# Tuning a nanobody against a NIPSNAP domain-containing protein

The target is a NIPSNAP domain-containing protein from Bacteroidota: MAFHNKETSIESPIHQLRIYQVPKENRMVFHERFRDHAHRIMKKYGFNIVSIWESNFNNKVEFVYLLEWKDKKTMENAWKNFMADQEWKDIKKESSKIHGTFVENIEDRTLMLTDYSPQKKLLKE

The starting nanobody, numbered sequentially along its chain, is: QVQLVESGGGLVQPGRSLRLSCAASGYSVSLNRMAWYRQAPGKQRELVASIAHEGDTNYADSVKGRFTISRDNGKNTVYLQMNSLKPEDTAVYYCNVGYNEYWGQGTQVTVSS

Modelled complex:
Amino acid sequence: MAFHNKETSIESPIHQLRIYQVPKENRMVFHERFRDHAHRIMKKYGFNIVSIWESNFNNKVEFVYLLEWKDKKTMENAWKNFMADQEWKDIKKESSKIHGTFVENIEDRTLMLTDYSPQKKLLKE
Amino acid sequence: QVQLVESGGGLVQPGRSLRLSCAASGYSVSLNRMAWYRQAPGKQRELVASIAHEGDTNYADSVKGRFTISRDNGKNTVYLQMNSLKPEDTAVYYCNVGYNEYWGQGTQVTVSS
Repeated sequence: MAFHNKETSIESPIHQLRIYQVPKENRMVFHERFRDHAHRIMKKYGFNIVSIWESNFNNKVEFVYLLEWKDKKTMENAWKNFMADQEWKDIKKESSKIHGTFVENIEDRTLMLTDYSPQKKLLKE
Repeated sequence: QVQLVESGGGLVQPGRSLRLSCAASGYSVSLNRMAWYRQAPGKQRELVASIAHEGDTNYADSVKGRFTISRDNGKNTVYLQMNSLKPEDTAVYYCNVGYNEYWGQGTQVTVSS
């Protein structure tokens, strides 16, 4: 029987992995928009970003970030509110008008930590 | 570049069924959360059903037990089976990929006698 202390008995968070394929010509302006606007607005709605990466895969620029959520309901509500945010809608509309397509493809995956992960929660409160 | 095309809507009587289809190109339905939303006139767009990439489903309380979301990875298509339709289900139905901001024109569902 395994120990049931705080790390094993607490409500398990879920993680959301997002992978965007970004047109190379818009790499810089994509990062500027995310860094200067999306990140701030996401924080307003309770998004908990664990980390943000860039990679090059098959000659494509990939923008990758990982989110931590208390549960699926919290995740769905936060996304609903973020998608409806008027400032963010306006920013995306204006930037796409100037630069065209920012995202060619998205992957969105829900992940659960395994019981053998070194960490049981990736963000500390 | 990414296209989401909703179809299968129509005018039906209460208690009847419809099956909506969402054909996706540019995005893989097997690698993404896929979702159906609806918007009635003068109302905000609301989540109806979603299916996570791993297959877990979620439904709005108002449609639980009546609607079923599914996908066919080979056709890169997502479905919404809508049974026991009610006048309150009248709306334009949209599909969405991975919480993306790109919305198609949707498909109109009207439930009326």

All the structures and binding effects described here are predicted by computation, and none has been measured.

## Trial 1: L31->R/E101->D

In the binder's CDR1, L31 rests against target E107 and shares a backbone hydrogen bond with target D108. In CDR3, E101 lies against target K92 and forms a salt bridge with it.

Predicted affinity is higher, and this variant becomes the reference, the design that later trials build on and are compared with. R31 keeps leucine's contacts and adds a salt bridge to E107, while the shorter D101 still reaches K92. The new charge pair plausibly outweighs repulsion from nearby target R109, though either substitution could contribute.

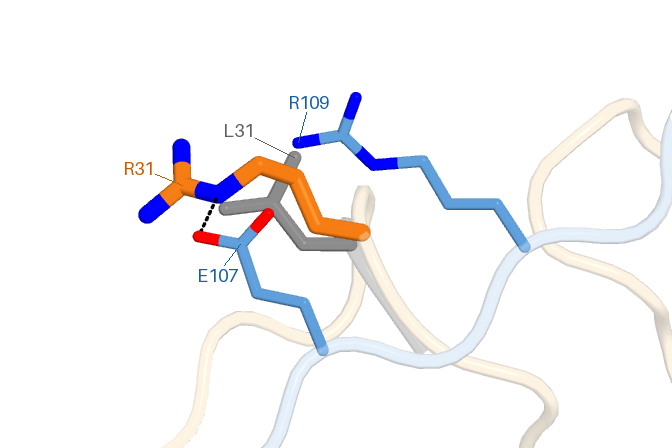
L31->R is shown with the old side chain in gray, the new one in orange, and target E107 and R109 in blue. The close-ups each come from a single predicted structure, whose polar contacts are dashed; the discussion ignores those that don't recur across predictions.

## Trial 2: Y27->H/N32->F/G98->F

Binder Y27 touches target N105. N32 hydrogen-bonds to the target backbone at I106 and D108 and leans on E107 between them, while the backbone of G98 bonds to target R18.

The variant ranks far worse and is dropped. It has no reliable modelled position on the target, so its contacts are unknown. Phenylalanine cannot make asparagine's side-chain hydrogen bonds, which makes position 32 a reasonable suspect.

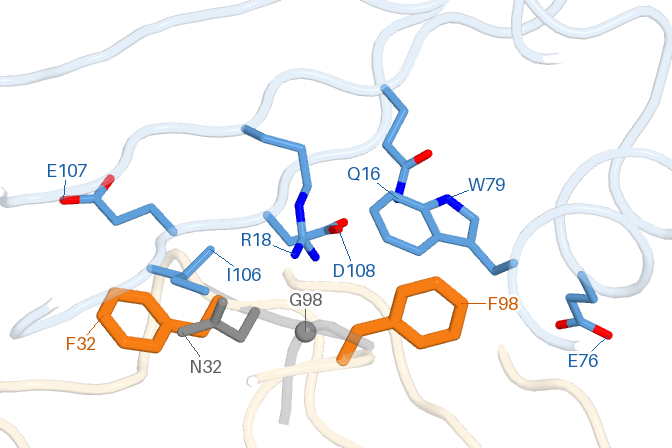
N32->F/G98->F appears among target residues including R18, I106, E107 and D108.

## Trial 3: Y27->L/A52->D

Binder Y27 lies against target N105, and A52 in CDR2 only grazes target K72 and T110.

This pair ranks better and becomes the reference. D52 forms a salt bridge with K72 as binder E54 loses its own. L27 makes little contact, but binder V2 now meets target I106, and N100 gains packing and a hydrogen bond with target Y20. The benefit may come from a better placed acid, from these wider adjustments, or both.

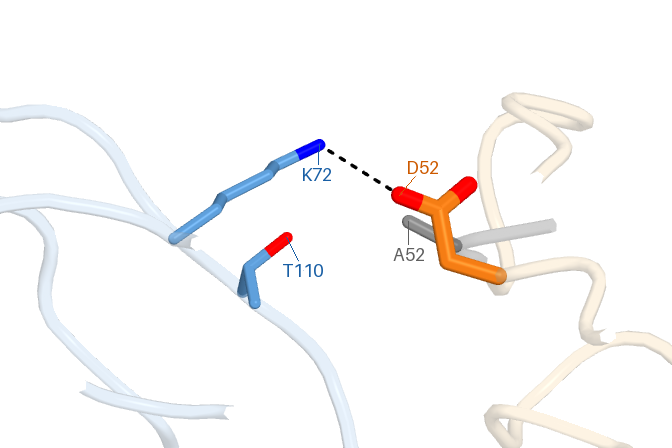
A52->D is drawn with target K72 and T110.

## Trial 4: E54->L/N100->S

Binder E54 has no stable partner, whereas N100 hydrogen-bonds to target Y20 and sits against it and target I106.

Predicted affinity is essentially unchanged, so the reference stays. L54 settles against target T110, while the small S100 gives up Y20 and only brushes target M83 and I106. Elsewhere, hydrogen bonds appear and some packing disappears. Gains and losses may simply cancel.

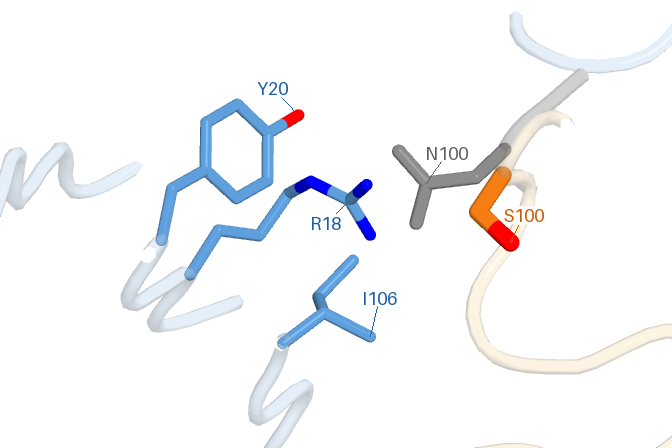
N100->S is shown with target R18, Y20 and I106.

## Trial 5: N32->W/Y99->N/N100->W

Binder N32 bonds to the backbone of the target's I106–D108 strand. Y99 rests on target helix residues W79 and M83, and N100 contacts target Y20 and I106.

The result is much lower predicted affinity, and the reference is kept. No dependable binding arrangement emerges. Tryptophan may be too bulky to fit where N32 meets the strand, and asparagine at 99 offers the helix far less nonpolar surface.

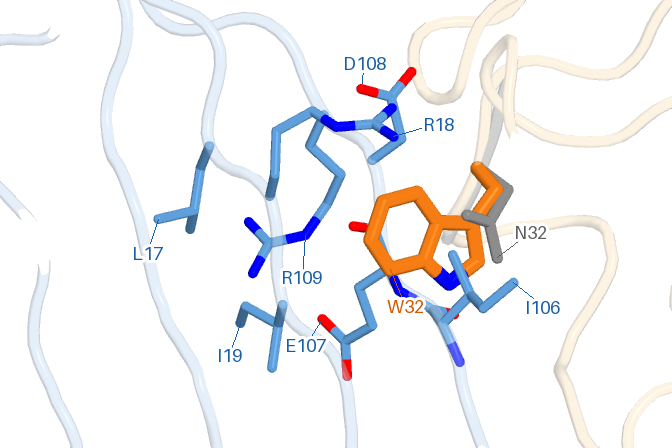
N32->W is laid onto the reference's pose, near target residues including R18, I106, E107 and D108.

## Trial 6: R33->K/N100->Q/Y102->I

Binder R33 pairs backbone to backbone with target D108. N100 contacts target Y20 and I106, and Y102 covers target V103 and I106.

The combination ranks worse and is set aside. K33 forms a salt bridge with target E76 in place of the backbone bond, and Q100 preserves the hydrogen bond to Y20. I102 hardly reaches I106, and binder N32 loses its bond to D108. A looser hold on the strand probably costs more than the new bridge returns.

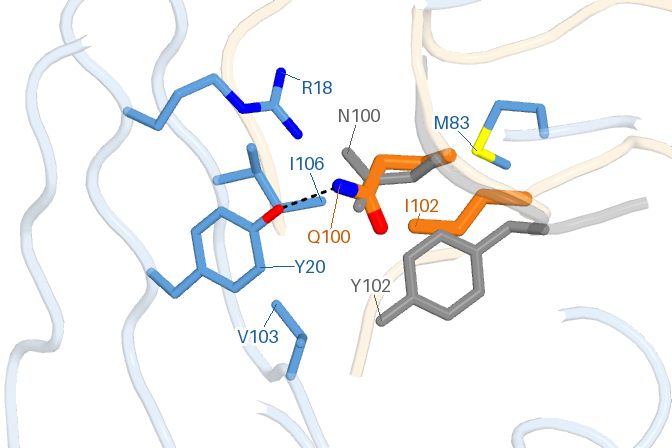
N100->Q/Y102->I appears with target residues including Y20, V103 and I106.

## Trial 7: L27->G/Y99->F/Y102->L

Binder L27 skims target N105 and I106. Y99 lies on target W79 and M83, and Y102 on target V103 and I106.

Predicted affinity is far lower, leaving the reference in place. F99 keeps its helix contacts and adds target E76 and D108, but neither G27 nor L102 finds a steady partner. Binder R31 also loses its backbone bond to D108. Lost packing at 102 and a more flexible CDR1 could both loosen the strand contacts.

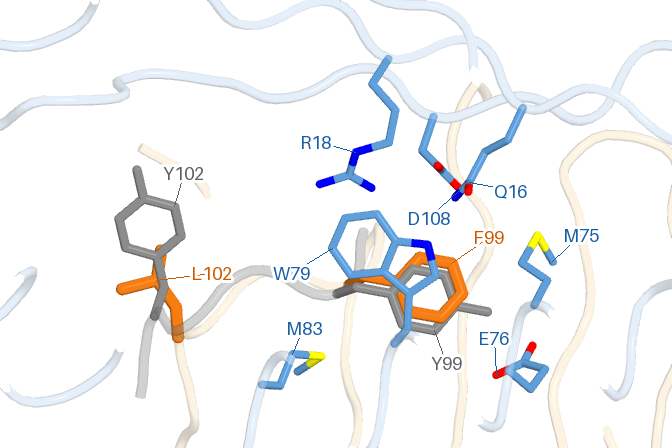
Y99->F/Y102->L is drawn with target residues including E76, W79, M83 and D108.

## Trial 8: G26->Q/Y99->N

Binder G26 sits at the fringe of target E104, N105 and I106, while Y99 presses on target W79 and M83.

This design ranks far worse, and neither substitution is kept. Q26 remains peripheral. N99 still touches W79 but loses M83, and binder N100 stops packing against target Y20. Removal of the aromatic ring seems the likelier cause, although it is not tested alone.

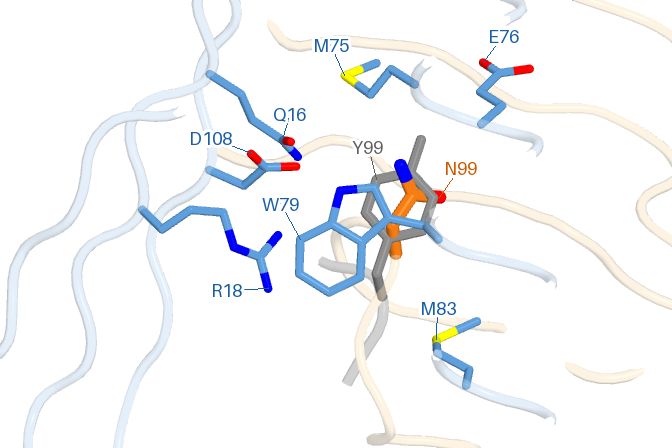
Y99->N is shown among target residues including R18, W79 and M83.

## Trial 9: G26->Y/Y99->V/N100->W

Binder G26 has only glancing contact with target E104 through I106. Y99 meets target W79 and M83, and N100 lies against target Y20 and I106, hydrogen-bonding to the former.

With far lower predicted affinity, the variant is discarded. Its placement is too uncertain to reveal contacts. Valine may be too short to stand in for tyrosine, and the new aromatic rings may be hard to accommodate.

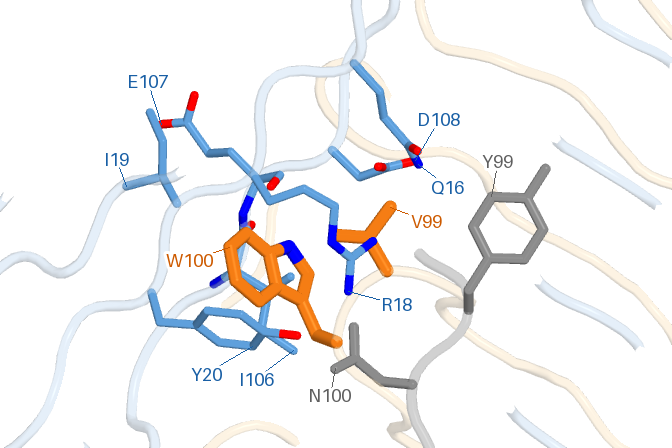
Y99->V/N100->W is laid onto the reference's pose, with target residues including R18, Y20 and I106.

## Trial 10: H53->N/G98->M/N100->S

Binder H53 touches target R109 and T110 and bonds to the T110 backbone. G98 bonds through its own backbone to target R18, and N100 contacts target Y20 and I106.

The trio ranks better and becomes the reference. N53 retains the R109 contact and the T110 bond, while M98 and S100 touch the target only lightly. Binder R33 gains a salt bridge to target D108 and a hydrogen bond to T110, and the G26 backbone bonds to target N105. These indirect gains may outweigh lost packing, including that of binder Y99 on target M83.

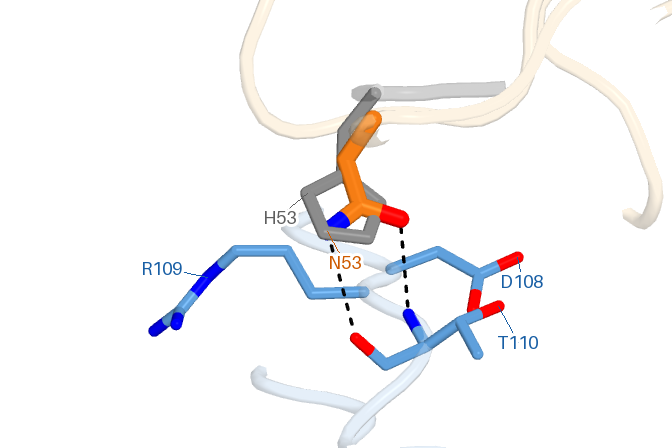
H53->N appears beside target D108, R109 and T110.

## Trial 11: R33->H/N53->Q/D56->Y

Binder R33 now engages target M75, D108 and T110. N53 contacts target R109 and the T110 backbone, and D56 forms a salt bridge with target K72.

Predicted affinity is lower, so the reference stands. H33 merely grazes K72, Q53 bonds to the D108 backbone instead, and Y56 rests on target H4. Binder N32 also loses its bond to D108. Giving up the salt bridges is a likely cost, since histidine is short and mostly neutral and tyrosine lacks aspartate's charge.

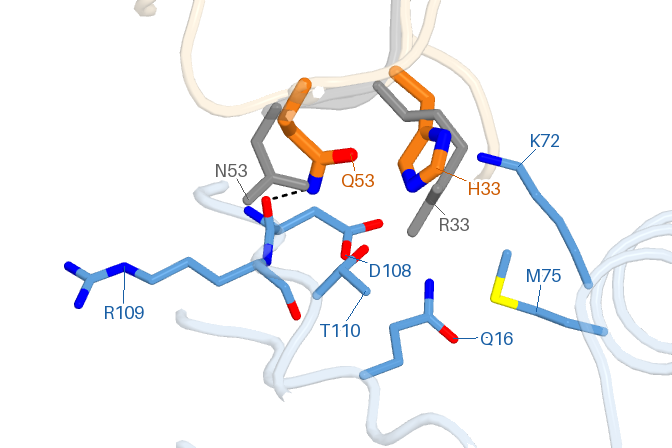
R33->H/N53->Q is drawn with target residues including K72, D108, R109 and T110.

## Trial 12: L27->M/N32->Y/Y99->F

Binder L27 brushes target N105 and I106, and N32 bonds to the target backbone at I106 and D108. Y99 rests on target W79, with its backbone bonded to target R18.

The variant ranks far worse and is not retained. M27 stays marginal, while F99 keeps tyrosine's contacts and adds target M75 and E76. Y32 bonds to N105 and I106 but no longer to D108, and binder D56 loses its bridge to target K72. The ring at 32 may disturb the fit, but the contacts do not fully explain so large a drop.

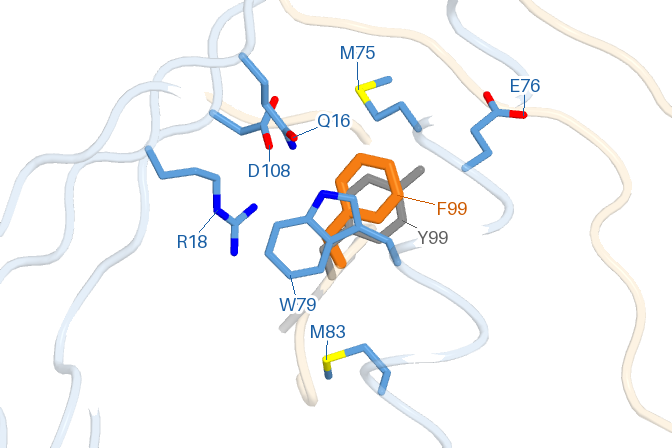
Y99->F is shown among target residues including R18, M75, E76 and W79.

## Trial 13: R31->W/T57->D

Binder R31 has a salt bridge to target E107 and a backbone bond to target D108. T57 scarcely reaches target K72.

Here predicted affinity is lower, and the reference holds. W31 spreads over target E107 and R109 and keeps the backbone bond, while D57 finds no lasting partner. Binder N32 loses its E107 contact and D108 bond. Extra surface apparently cannot replace the charge pair and the neighboring hydrogen bond.

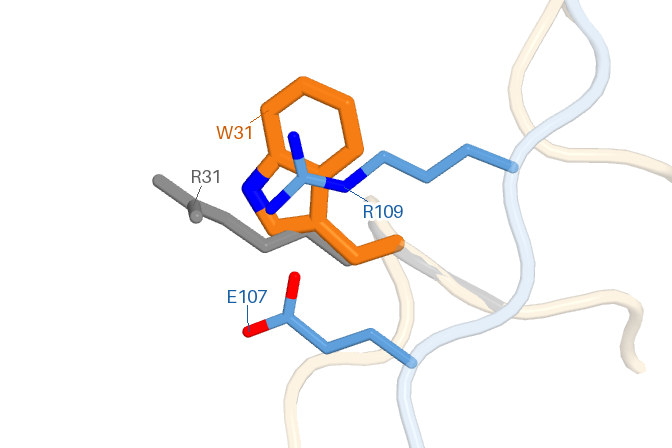
R31->W appears with target E107 and R109.

## Trial 14: N32->K/R33->Y

Binder N32 holds the target backbone at I106 and D108. Its neighbor R33 touches target M75, pairs with the charge of D108 and bonds to target T110.

This pair ranks far worse and is dropped. No trustworthy complex is predicted. Lysine cannot reproduce the geometry of a short amide, and tyrosine cannot form a salt bridge, so adjacent anchors are probably lost together.

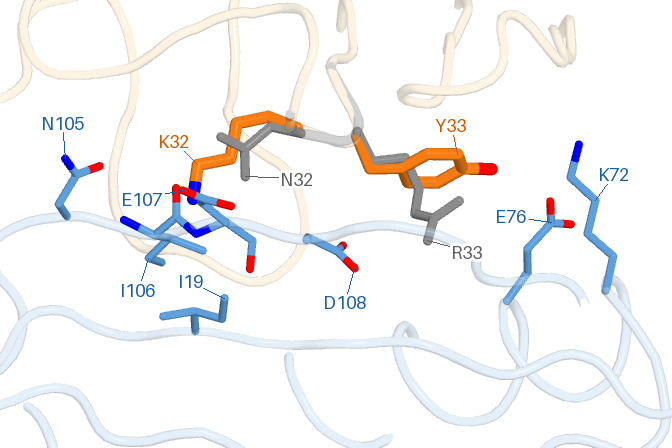
N32->K/R33->Y is laid onto the reference's pose, with target residues including K72, E76, I106 and D108.

## Trial 15: R31->K/D56->P/Y102->R

Binder R31 and D56 form salt bridges with target E107 and K72, respectively. Y102 lies on target I106 and bonds to the backbone of target V103.

The design ranks worse than the reference, which is kept. K31 preserves arginine's contacts, but P56 loses K72, and R102 keeps the V103 bond without the I106 packing. Binder N32 again loses its bond to target D108. The changes at 56 and 102 look more costly than the conservative one at 31.

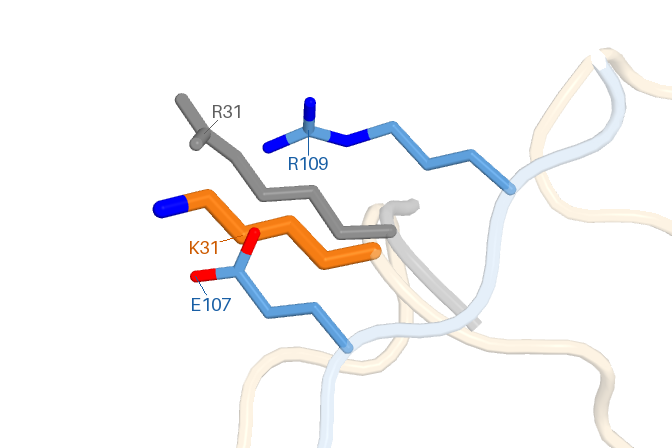
R31->K is drawn beside target E107 and R109.

## Trial 16: G26->Q/S28->T/E54->L

The backbone of binder G26 bonds to target N105. S28 has no stable contact, and E54 only skims target T110 and M112.

Predicted affinity is higher, and all three substitutions carry forward. Q26 keeps the backbone bond, T28 remains unengaged, L54 rests against T110, and binder V2 gains contact with N105. Leucine may suit threonine's methyl group better than glutamate does. It made the same contact in trial 4 without a net gain, so the accompanying substitutions probably matter.

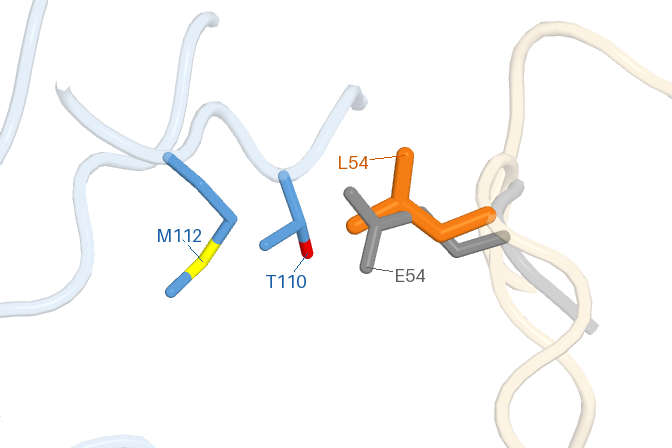
E54->L is shown with target T110 and M112.

## What this target wants from a binder

The design from trial 16 is the best overall. It ranks far better than the start and has a confidently predicted interface.

Its sequence is: QVQLVESGGGLVQPGRSLRLSCAASQLTVSRNRMAWYRQAPGKQRELVASIDNLGDTNYADSVKGRFTISRDNGKNTVYLQMNSLKPEDTAVYYCNVMYSDYWGQGTQVTVSS

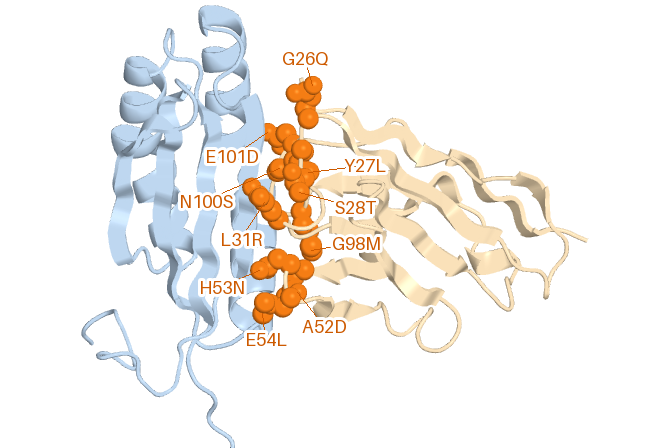
The final complex shows the target in pale blue and the binder in pale orange, with side chains that differ from the start as orange spheres.

The predictions favor a binder that follows the target strand from N105 to T110, hydrogen-bonding to its backbone and matching its acidic side chains. That means a positive residue at binder position 31 for target E107, a compact asparagine at 32 for the backbone, and arginine at 33 for target D108 and T110. A small hydrogen-bonding residue at 53 and a leucine at 54 extend the contact along the strand.

In CDR3, the favored designs keep tyrosine at 99 against target W79, an acid at 101 for target K92, and tyrosine at 102 for target V103 and I106. Acids at binder positions 52 and 56 also accompany better rankings, although their bridges to target K72 are not among the final model's main contacts.

The predictions argue against larger side chains at 32, removing the charges at 31, 33 or 56, and replacing Y99 or Y102. Every variant that alters N32 or Y99 ranks far worse, even with phenylalanine at 99. Because the substitutions always come in groups, each of these preferences remains an inference.